# Designing a Minibinder for a DUF2794 Protein: Strand, Loop and Helix

## The target and its site

The target is a bacterial DUF2794 domain-containing protein; DUF means "domain of unknown function". The binder is a 68-residue minibinder. Every structure and every outcome here is computed, not measured, and any of them may be mistaken.

Target sequence: MSSLIRLAEYRRQQRVVFFSRRELNQLLSLYSRRVMRGEWRDYAIDHRTGIAMFSVFRSSRERPLFSIAKRVPVTGPANEREAEYLLLNGRHRLRRTQALEDIIELLESGLRVVG

Starting design: RRRIYIYFFRSFLENGSNDKEKKIEKFKEYFKKFVKDFFEKFNEDEKEQIEEYKEVFIDFFKKFLKAQ

Structure prediction before any mutation:
């Protein structure tokens, strides 16, 4: 009994996070619009335990210009394990939200809604 | 440490053919080659997620070509 419980716990902690079909379409649409304007060249998607990362590059040999992370809590009630999205610029966490659209709108506008 | 890393160069889209079907087929082959090195490390759930990604990326590429 206890070994089966520990195995289930272990597998939850090993869970790789993926973007959903909807999320992928949103990210690729953003990329497509910005690439057509000549601003971005390449992208990579990186999946690890607890986090998925969409990164945009000016060049494959450089650091990402920015990254969008999807983080999913590995513990807690199922209805409270909603994804959290982060906009990262190398050294800085620029935005944290539970709606991917917020990050996409920020990147599209290039402006902050702050007076 | 298990990692699934997918990378696209825009230069792939700049191959000289104007034939959209050939570009789509080249993209499918690129995606297969890109995933190939990591495929044996995936469990069955991950393989299903990768197949979904493939469908999304192919659909995206088709739409991208129509917009040109």
């Amino acid at each position: 009994m206890s070994s089966l419980i520990r195995l289930a716990e272990y597998r939850r902690q090993q869970r790789v996070v993926f973007f959903s079909r909807r999320e992928l379409n949103q990210l690729l649409s953003l990329y497509s619009r910005r690439v057509m304007r000549g601003e971005w060249r390449d992208y990579a998607i990186d999946h690890r335990t607890g986090i998925a990362m969409f990164s945009v590059f000016r060049s494959s040999r450089e650091r990402p210009l920015f990254s969008i992370a999807k983080r999913v809590p590995v513990t807690g009630p199922a209805n409270e394990r909603e994804a959290e999205y982060l906009l990262l610029n190398g050294r800085h966490r620029l935005r944290r939200t539970q709606a991917l659209e917020d990050i996409i709108e920020l990147l599209e506008s290039g402006l902050r809604v702050v007076g | 440490r298990r990692r699934i890393y997918i990378y696209f160069f825009r230069s792939f889209l700049e191959n000289g053919s104007n034939d959209k079907e050939k570009k789509i087929e080249k993209f499918k082959e690129y995606f297969k080659k890109f995933v190939k090195d990591f495929f044996e490390k995936f469990n069955e759930d991950e393989k299903e997620q990768i197949e979904e990604y493939k469908e999304v990326f192919i659909d995206f590429f088709k739409k991208f070509l129509k917009a040109q």

The site on the target has three parts: a loop around F18, a helix running from R21 to M36, and a strand from R41 to R48. The target's F18, L24, L28 and Y43 offer greasy or aromatic surface, while R21, R41, D42 and D46 offer charge.

In the starting design, the binder's strand 1 (R3 to I6) pairs with the target's strand, and a loop (Y7, F8) leads into helix 1. The binder's helix 3 (E46 to F64) lies against the target's helix and the F18 loop. Each design below is compared with the working design, meaning the best so far.

## Strand 1, the loop and helix 3

What happens with I6A + F57A, which trims one side chain in the binder's strand 1 and one in helix 3?

Prediction: the design is far inferior by the score, so the starting design remains the working design. I6 pairs backbone to backbone with the target's I45, and F57 rests on L28 and I45. With both cut to alanine, the model finds no placement it trusts. The likely reason is lost hydrophobic bulk, though the pair doesn't show which cut matters more.

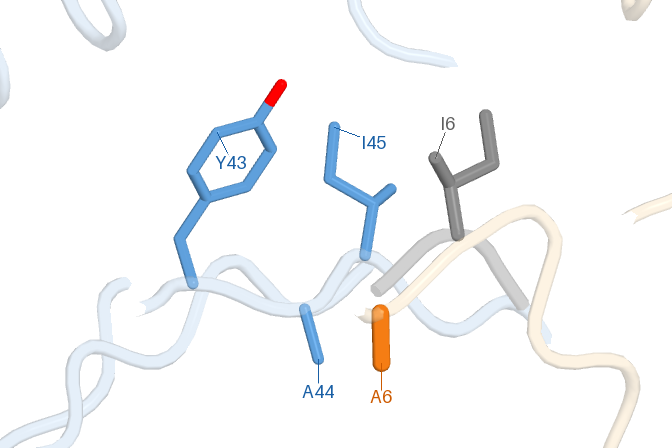
Close-up of I6A, with the old side chain gray, the new one orange and the target's Y43, A44 and I45 blue. Here and below, any dashes link polar atoms that lie close in one sampled model; the text goes by what most predictions agree on, which may be fewer bonds.

What does F8H + E46W do, changing the loop before helix 1 and the start of helix 3?

Prediction: the design is computed to be unfavorable, and the working design stays. F8 had paired through its backbone with the target's Y43 and rested on that residue; H8 only grazes D42 and S60. W46 touches more than E46 did, reaching Q13, Q14 and V16 as well as F18. Yet strand 1 loses its backbone pairing at I4 and I6. That loss probably outweighs the tryptophan's added contact, but the two substitutions aren't separated.

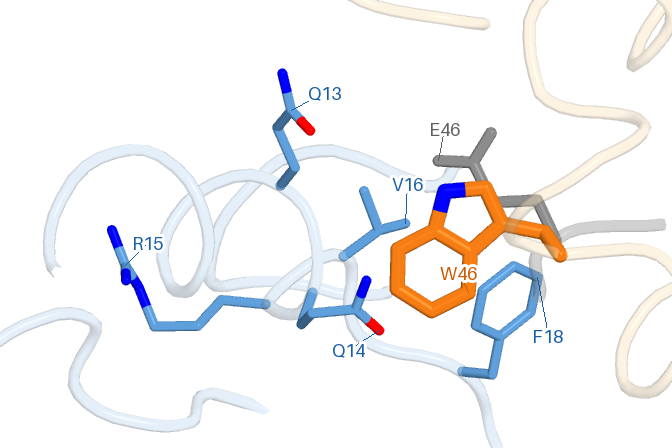
Close-up of E46W beside the target's Q13, Q14, R15, V16 and F18.

How does F60M + A67I fare, with both substitutions in the later part of helix 3?

Prediction: it is expected to be a much weaker binder, so nothing is carried forward. F60 sits on the target's L28 and S32, while A67 has only slight contact with M36. The new design has no dependable pose, so its contacts can't explain the drop. Both new side chains are hydrophobic, so lost greasiness is not an obvious cause.

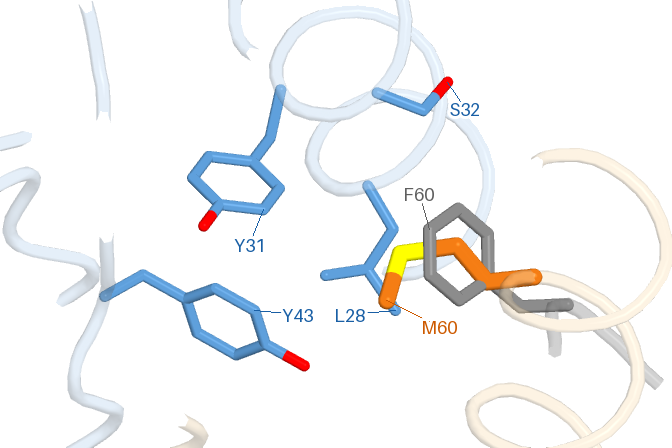
Close-up of F60M, with the target's L28, Y31, S32 and Y43.

What about F57L + F60N, replacing two phenylalanines in helix 3?

Prediction: the design is superior by the score and becomes the working design. L57 keeps its contact with the target's L28 but gives up I45. N60 also keeps L28 and gives up S32. The listed contacts shrink slightly, so they don't explain the gain. One possible inference is that smaller side chains suit this patch, but the credit belongs to the pair.

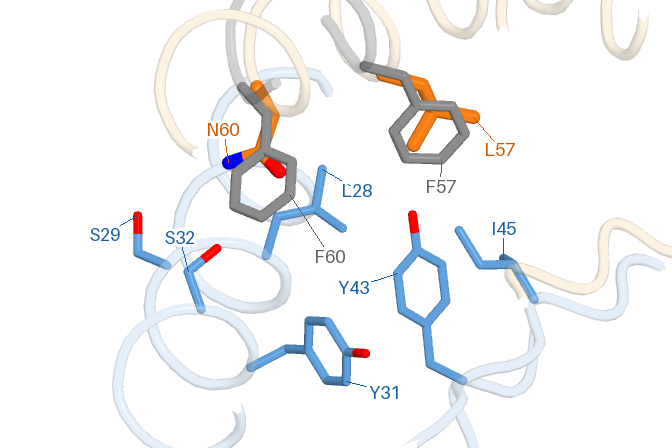
Close-up of F57L and F60N, with the target's L28, S29, Y31, S32, Y43 and I45.

## Where the loop meets helix 1

What does F8S + F9W do, at the last loop residue and the first residue of helix 1?

Prediction: the design is computed to be favorable, and both substitutions are carried forward. F8 had packed on the target's Y31 and Y43, while F9 hardly met D42. Now S8 rests on R41, and its backbone hydrogen-bonds to D42. W9 packs on L28, Y31, S32 and Y43, and its side chain hydrogen-bonds to Y43. The binder also shifts its pose, with I4 now pairing with I45. A large aromatic ring that can also hydrogen-bond plausibly suits this mixed pocket, though the two substitutions share the credit.

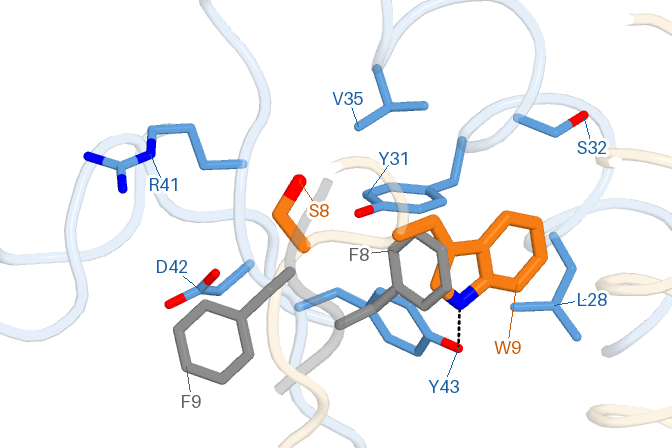
Close-up of F8S and F9W, the old binder laid onto the new pose, with the target's L28, Y31, S32, V35, R41, D42 and Y43.

## Strand 1 with helix 3, then with the loop

What follows from I4V + Y53K, one substitution in strand 1 and one in the middle of helix 3?

Prediction: the design is far inferior by the score, and the working design is kept. Y53 is a hub: it packs on the target's F18, F19, L24, I45 and H47, and its side chain hydrogen-bonds to H47 and to the backbone of F19. The new design gives no reliable pose. Putting a charged lysine among these greasy residues is a likely part of the trouble, but I4V came with it and may contribute.

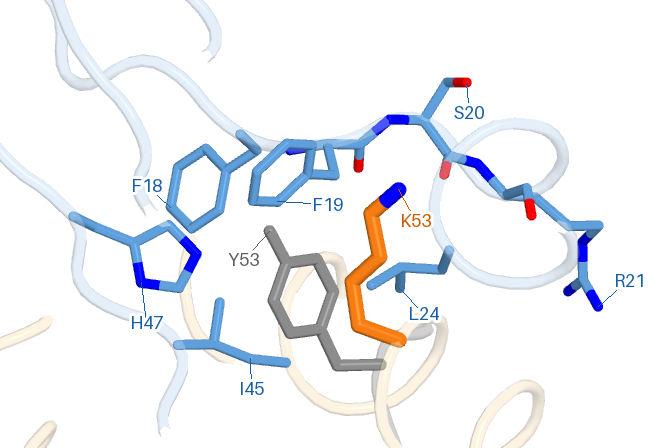
Close-up of Y53K, the variant laid onto the earlier design's pose, with the target's F18, F19, S20, R21, L24, I45 and H47.

What does I4D + Y7H do, in strand 1 and the loop after it?

Prediction: it is expected to be a far weaker binder, so the working design stands. I4 had paired with the target's I45. D4 instead sits against D46, another acid, and the binder's R3 loses its salt bridge with that same D46. Repulsion between like charges is a reasonable explanation. H7, like Y7 before it, has only marginal contact, though its share isn't isolated.

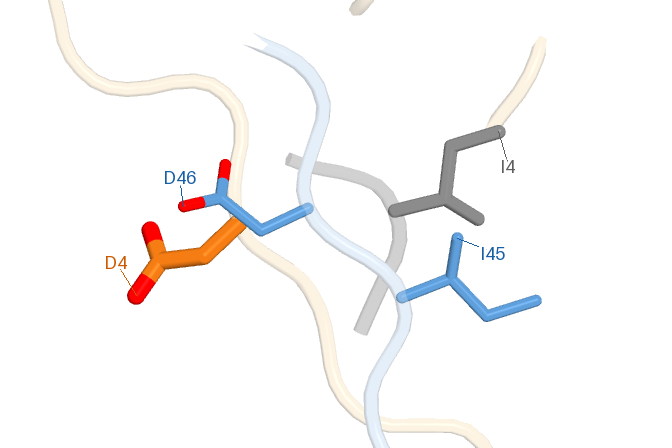
Close-up of I4D, the old binder laid onto the new pose, with the target's I45 and D46.

## Helix 1

Does S11D, a single substitution near the start of helix 1, make a difference?

Prediction: the design is computed to be neither favorable nor unfavorable, essentially a tie, and the working design keeps S11. Neither residue has a lasting contact with the target. Small contacts come and go elsewhere, with W9 losing L28 while Y5 gains a hydrogen bond to the backbone of S60. A position that doesn't touch the target probably has little say in binding.

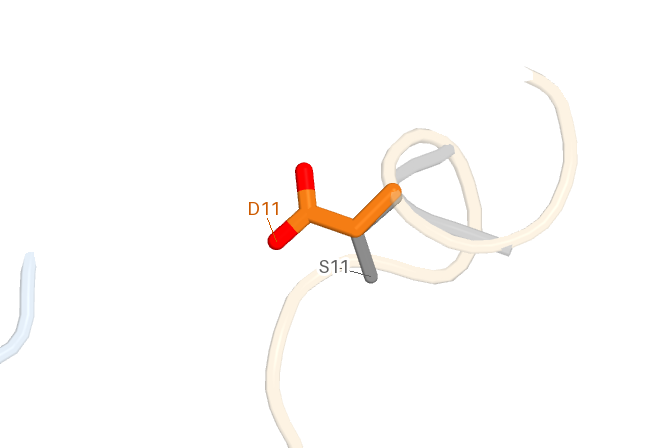
Close-up of S11D, where no target residue is close enough to be drawn.

## Along strand 1

How does Y5K + F42I score, with one substitution in strand 1 and one in the loop before helix 3?

Prediction: the design is inferior by the score, and the working design is unchanged. Y5 had hydrogen-bonded to the target's D42 and packed on D42, F57 and S60; K5 meets only A44. F42 had rested on F18, and I42 has no steady partner. Losing two aromatic contacts plausibly explains the result, but the pair doesn't say which costs more.

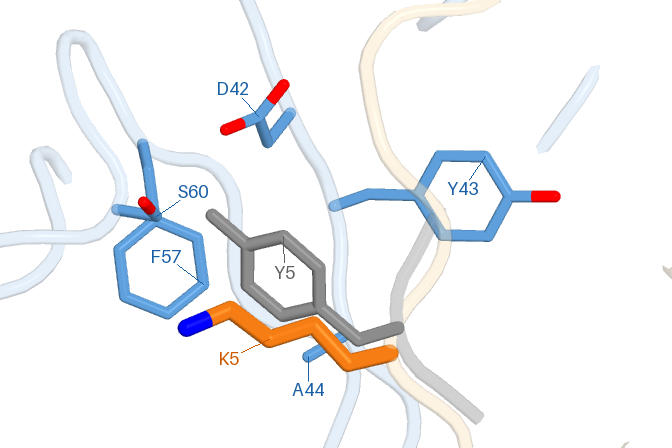
Close-up of Y5K, with the target's D42, Y43, A44, F57 and S60.

What does I6G do on its own, further along the same strand?

Prediction: it is expected to be a weaker binder, and I6 stays. In the current pose, I6 pairs with the backbone of the target's Y43 and also packs on that residue. G6 keeps the pairing but loses the packing. Because this is a lone substitution, the drop points to the missing hydrophobic side chain.

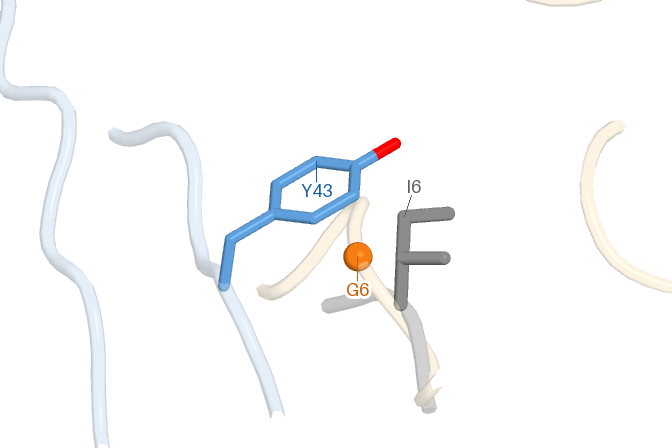
Close-up of I6G, with the target's Y43.

Can R3K, also in strand 1, swap one positive charge for another?

Prediction: the design is computed to be unfavorable, so arginine remains. R3 had formed a salt bridge with the target's D46 and packed on A44 and D46. K3 has no steady contact at all, and I4 loses its backbone pairing with I45. Positive charge alone seems not to be enough here; arginine's larger head group may matter.

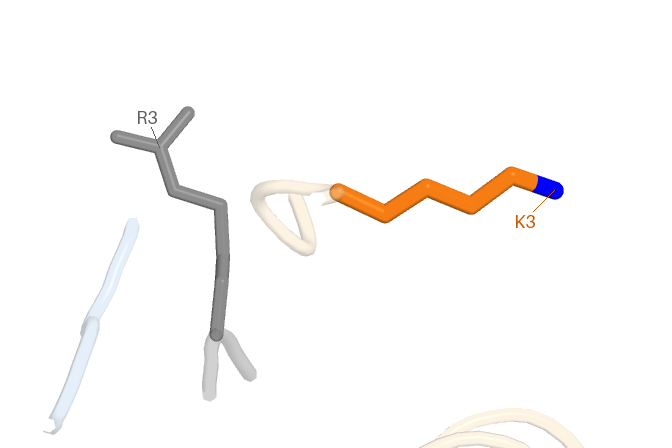
Close-up of R3K, the old binder laid onto the new pose, where no target residue is close enough to be drawn.

## Helix 3 and the ends of the chain

What does E52R do, reversing a charge in helix 3?

Prediction: the design is far inferior by the score, and E52 is kept. E52 forms a salt bridge with the target's R21 and packs on it, whereas R52 makes only faint contact. Two positive charges would be expected to repel, and no other substitution clouds the comparison.

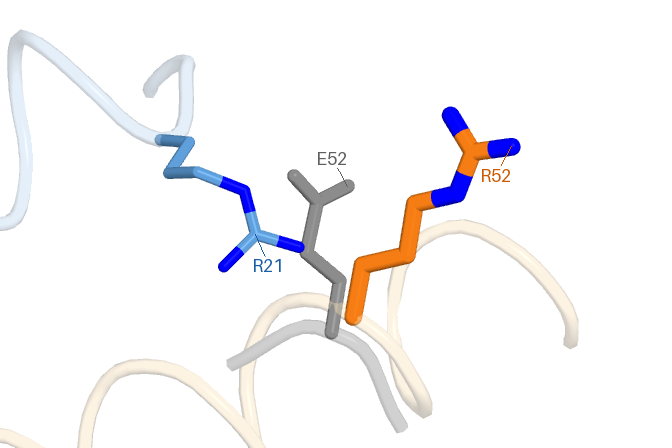
Close-up of E52R, with the target's R21.

How does R3P + Q68Y fare, near the two ends of the binder?

Prediction: it is expected to be a much weaker binder, leaving the working design in place. R3 had its salt bridge with the target's D46, while Q68 only skimmed M36. The new design has no pose worth trusting. Proline carries no charge to pair with D46, which likely hurts, but Q68Y can't be ruled out as a contributor.

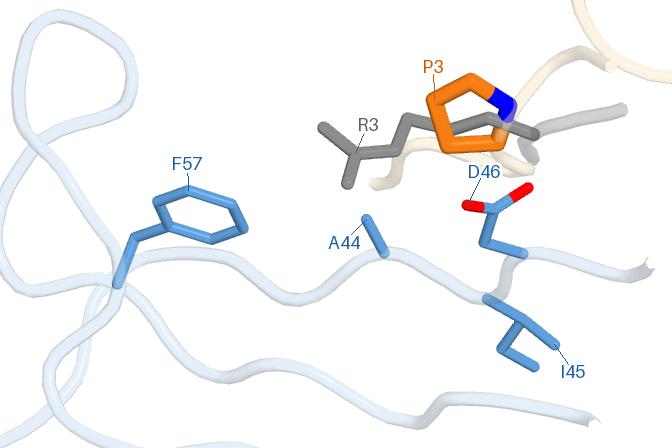
Close-up of R3P, with the target's A44, I45, D46 and F57.

What does E46D + Q68E do, at the start of helix 3 and the final residue?

Prediction: the design is computed to be strongly unfavorable and is not carried forward. E46 had packed on the target's V16 and F18; the shorter D46 of the binder keeps only F18. E68 grazes M36, just as Q68 did. Meanwhile R3 loses its contacts with the target's D46, and R2 takes over the salt bridge. These changes fit a weaker interface, but they don't fully explain so large a drop.

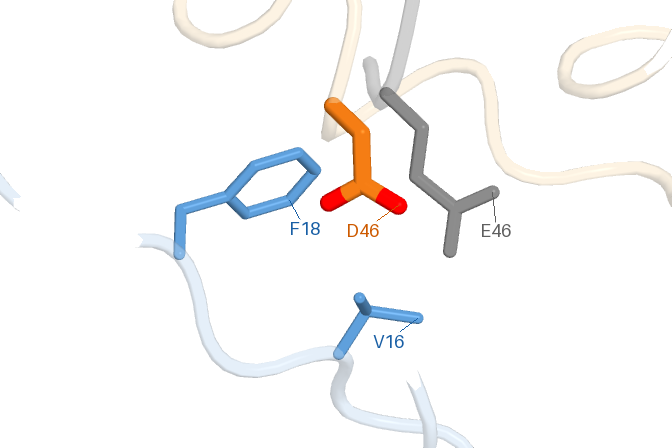
Close-up of E46D, with the target's V16 and F18.

## Strand 1 and helix 3 once more

What does I4L do, a lone substitution in strand 1?

Prediction: the design is superior by the score and becomes the working design. L4 keeps the backbone pairing with the target's I45 that I4 had. The only listed gain is elsewhere, where the binder's F42 now packs on H47. That is a thin explanation, so the reason stays open, but the benefit does belong to this substitution.

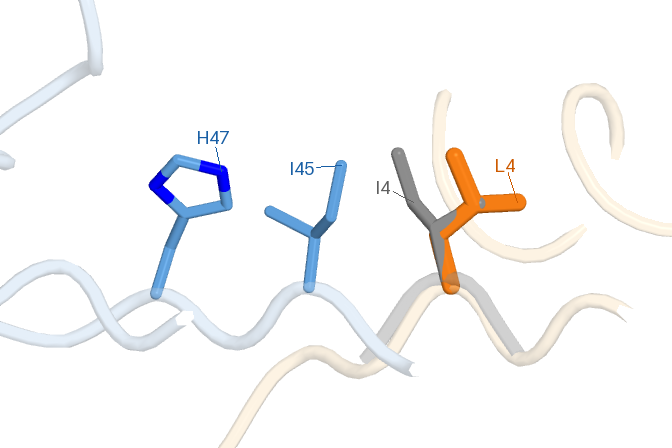
Close-up of I4L, with the target's I45 and H47.

What about E46Q + L57I, two modest changes in helix 3?

Prediction: it is expected to be a weaker binder, and the working design keeps E46 and L57. Q46 holds on to the target's F18 but loses V16, while I57 still packs on L28. At a distance, W9 loses its hydrogen bond to Y43. Those losses fit the result, though neither substitution can be blamed alone.

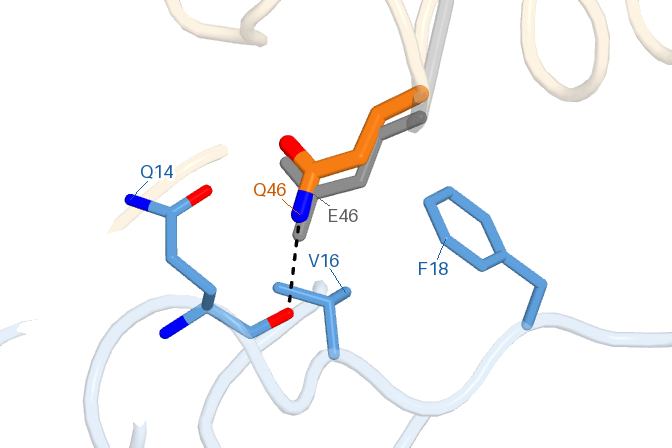
Close-up of E46Q, with the target's Q14, V16 and F18.

## The final design

The best design carries I4L, F8S, F9W, F57L and F60N, and is computed to be far superior to the starting design.

Final design: RRRLYIYSWRSFLENGSNDKEKKIEKFKEYFKKFVKDFFEKFNEDEKEQIEEYKEVLIDNFKKFLKAQ

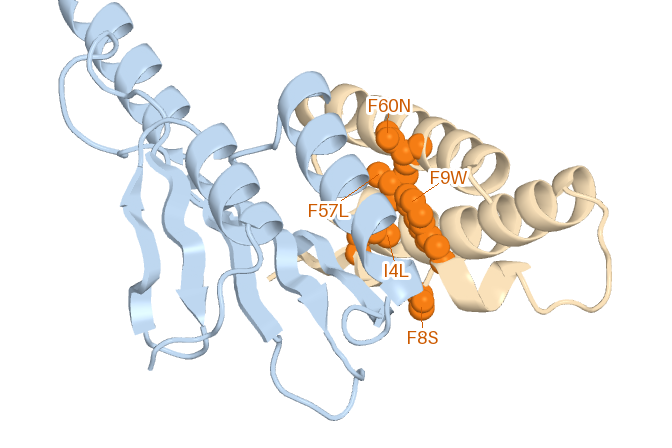
The whole final complex, with the target pale blue, the binder pale orange, and side chains that differ from the start as orange spheres.

## What this target wants from a binder

The predictions favor a strand that pairs with the target's strand and carries the right side chains. Position 3 wants arginine for the target's D46; lysine alone scores worse. Position 4 favors leucine over isoleucine, and aspartate, tried alongside Y7H, fares badly near D46. Position 6 needs a hydrophobic side chain, since glycine keeps the pairing but still loses ground. Tyrosine at position 5 looks useful beside D42, though it was tested only together with F42I.

At the turn into helix 1, serine at 8 with tryptophan at 9 is favored as a pair, the tryptophan filling the area around L28, Y31 and Y43.

On helix 3, position 52 wants a negative charge for R21. Y53 appears to anchor the F18 and H47 region, though its only replacement came with I4V. Glutamate at 46 is the safest choice on present evidence, as three replacements scored worse, each with a partner. Leucine at 57 with asparagine at 60 is favored as a pair.

What to avoid is a charge facing its like, glycine in the strand at position 6, and lysine in place of the aromatic residues that meet the target. Position 11, which touches nothing, appears free to vary.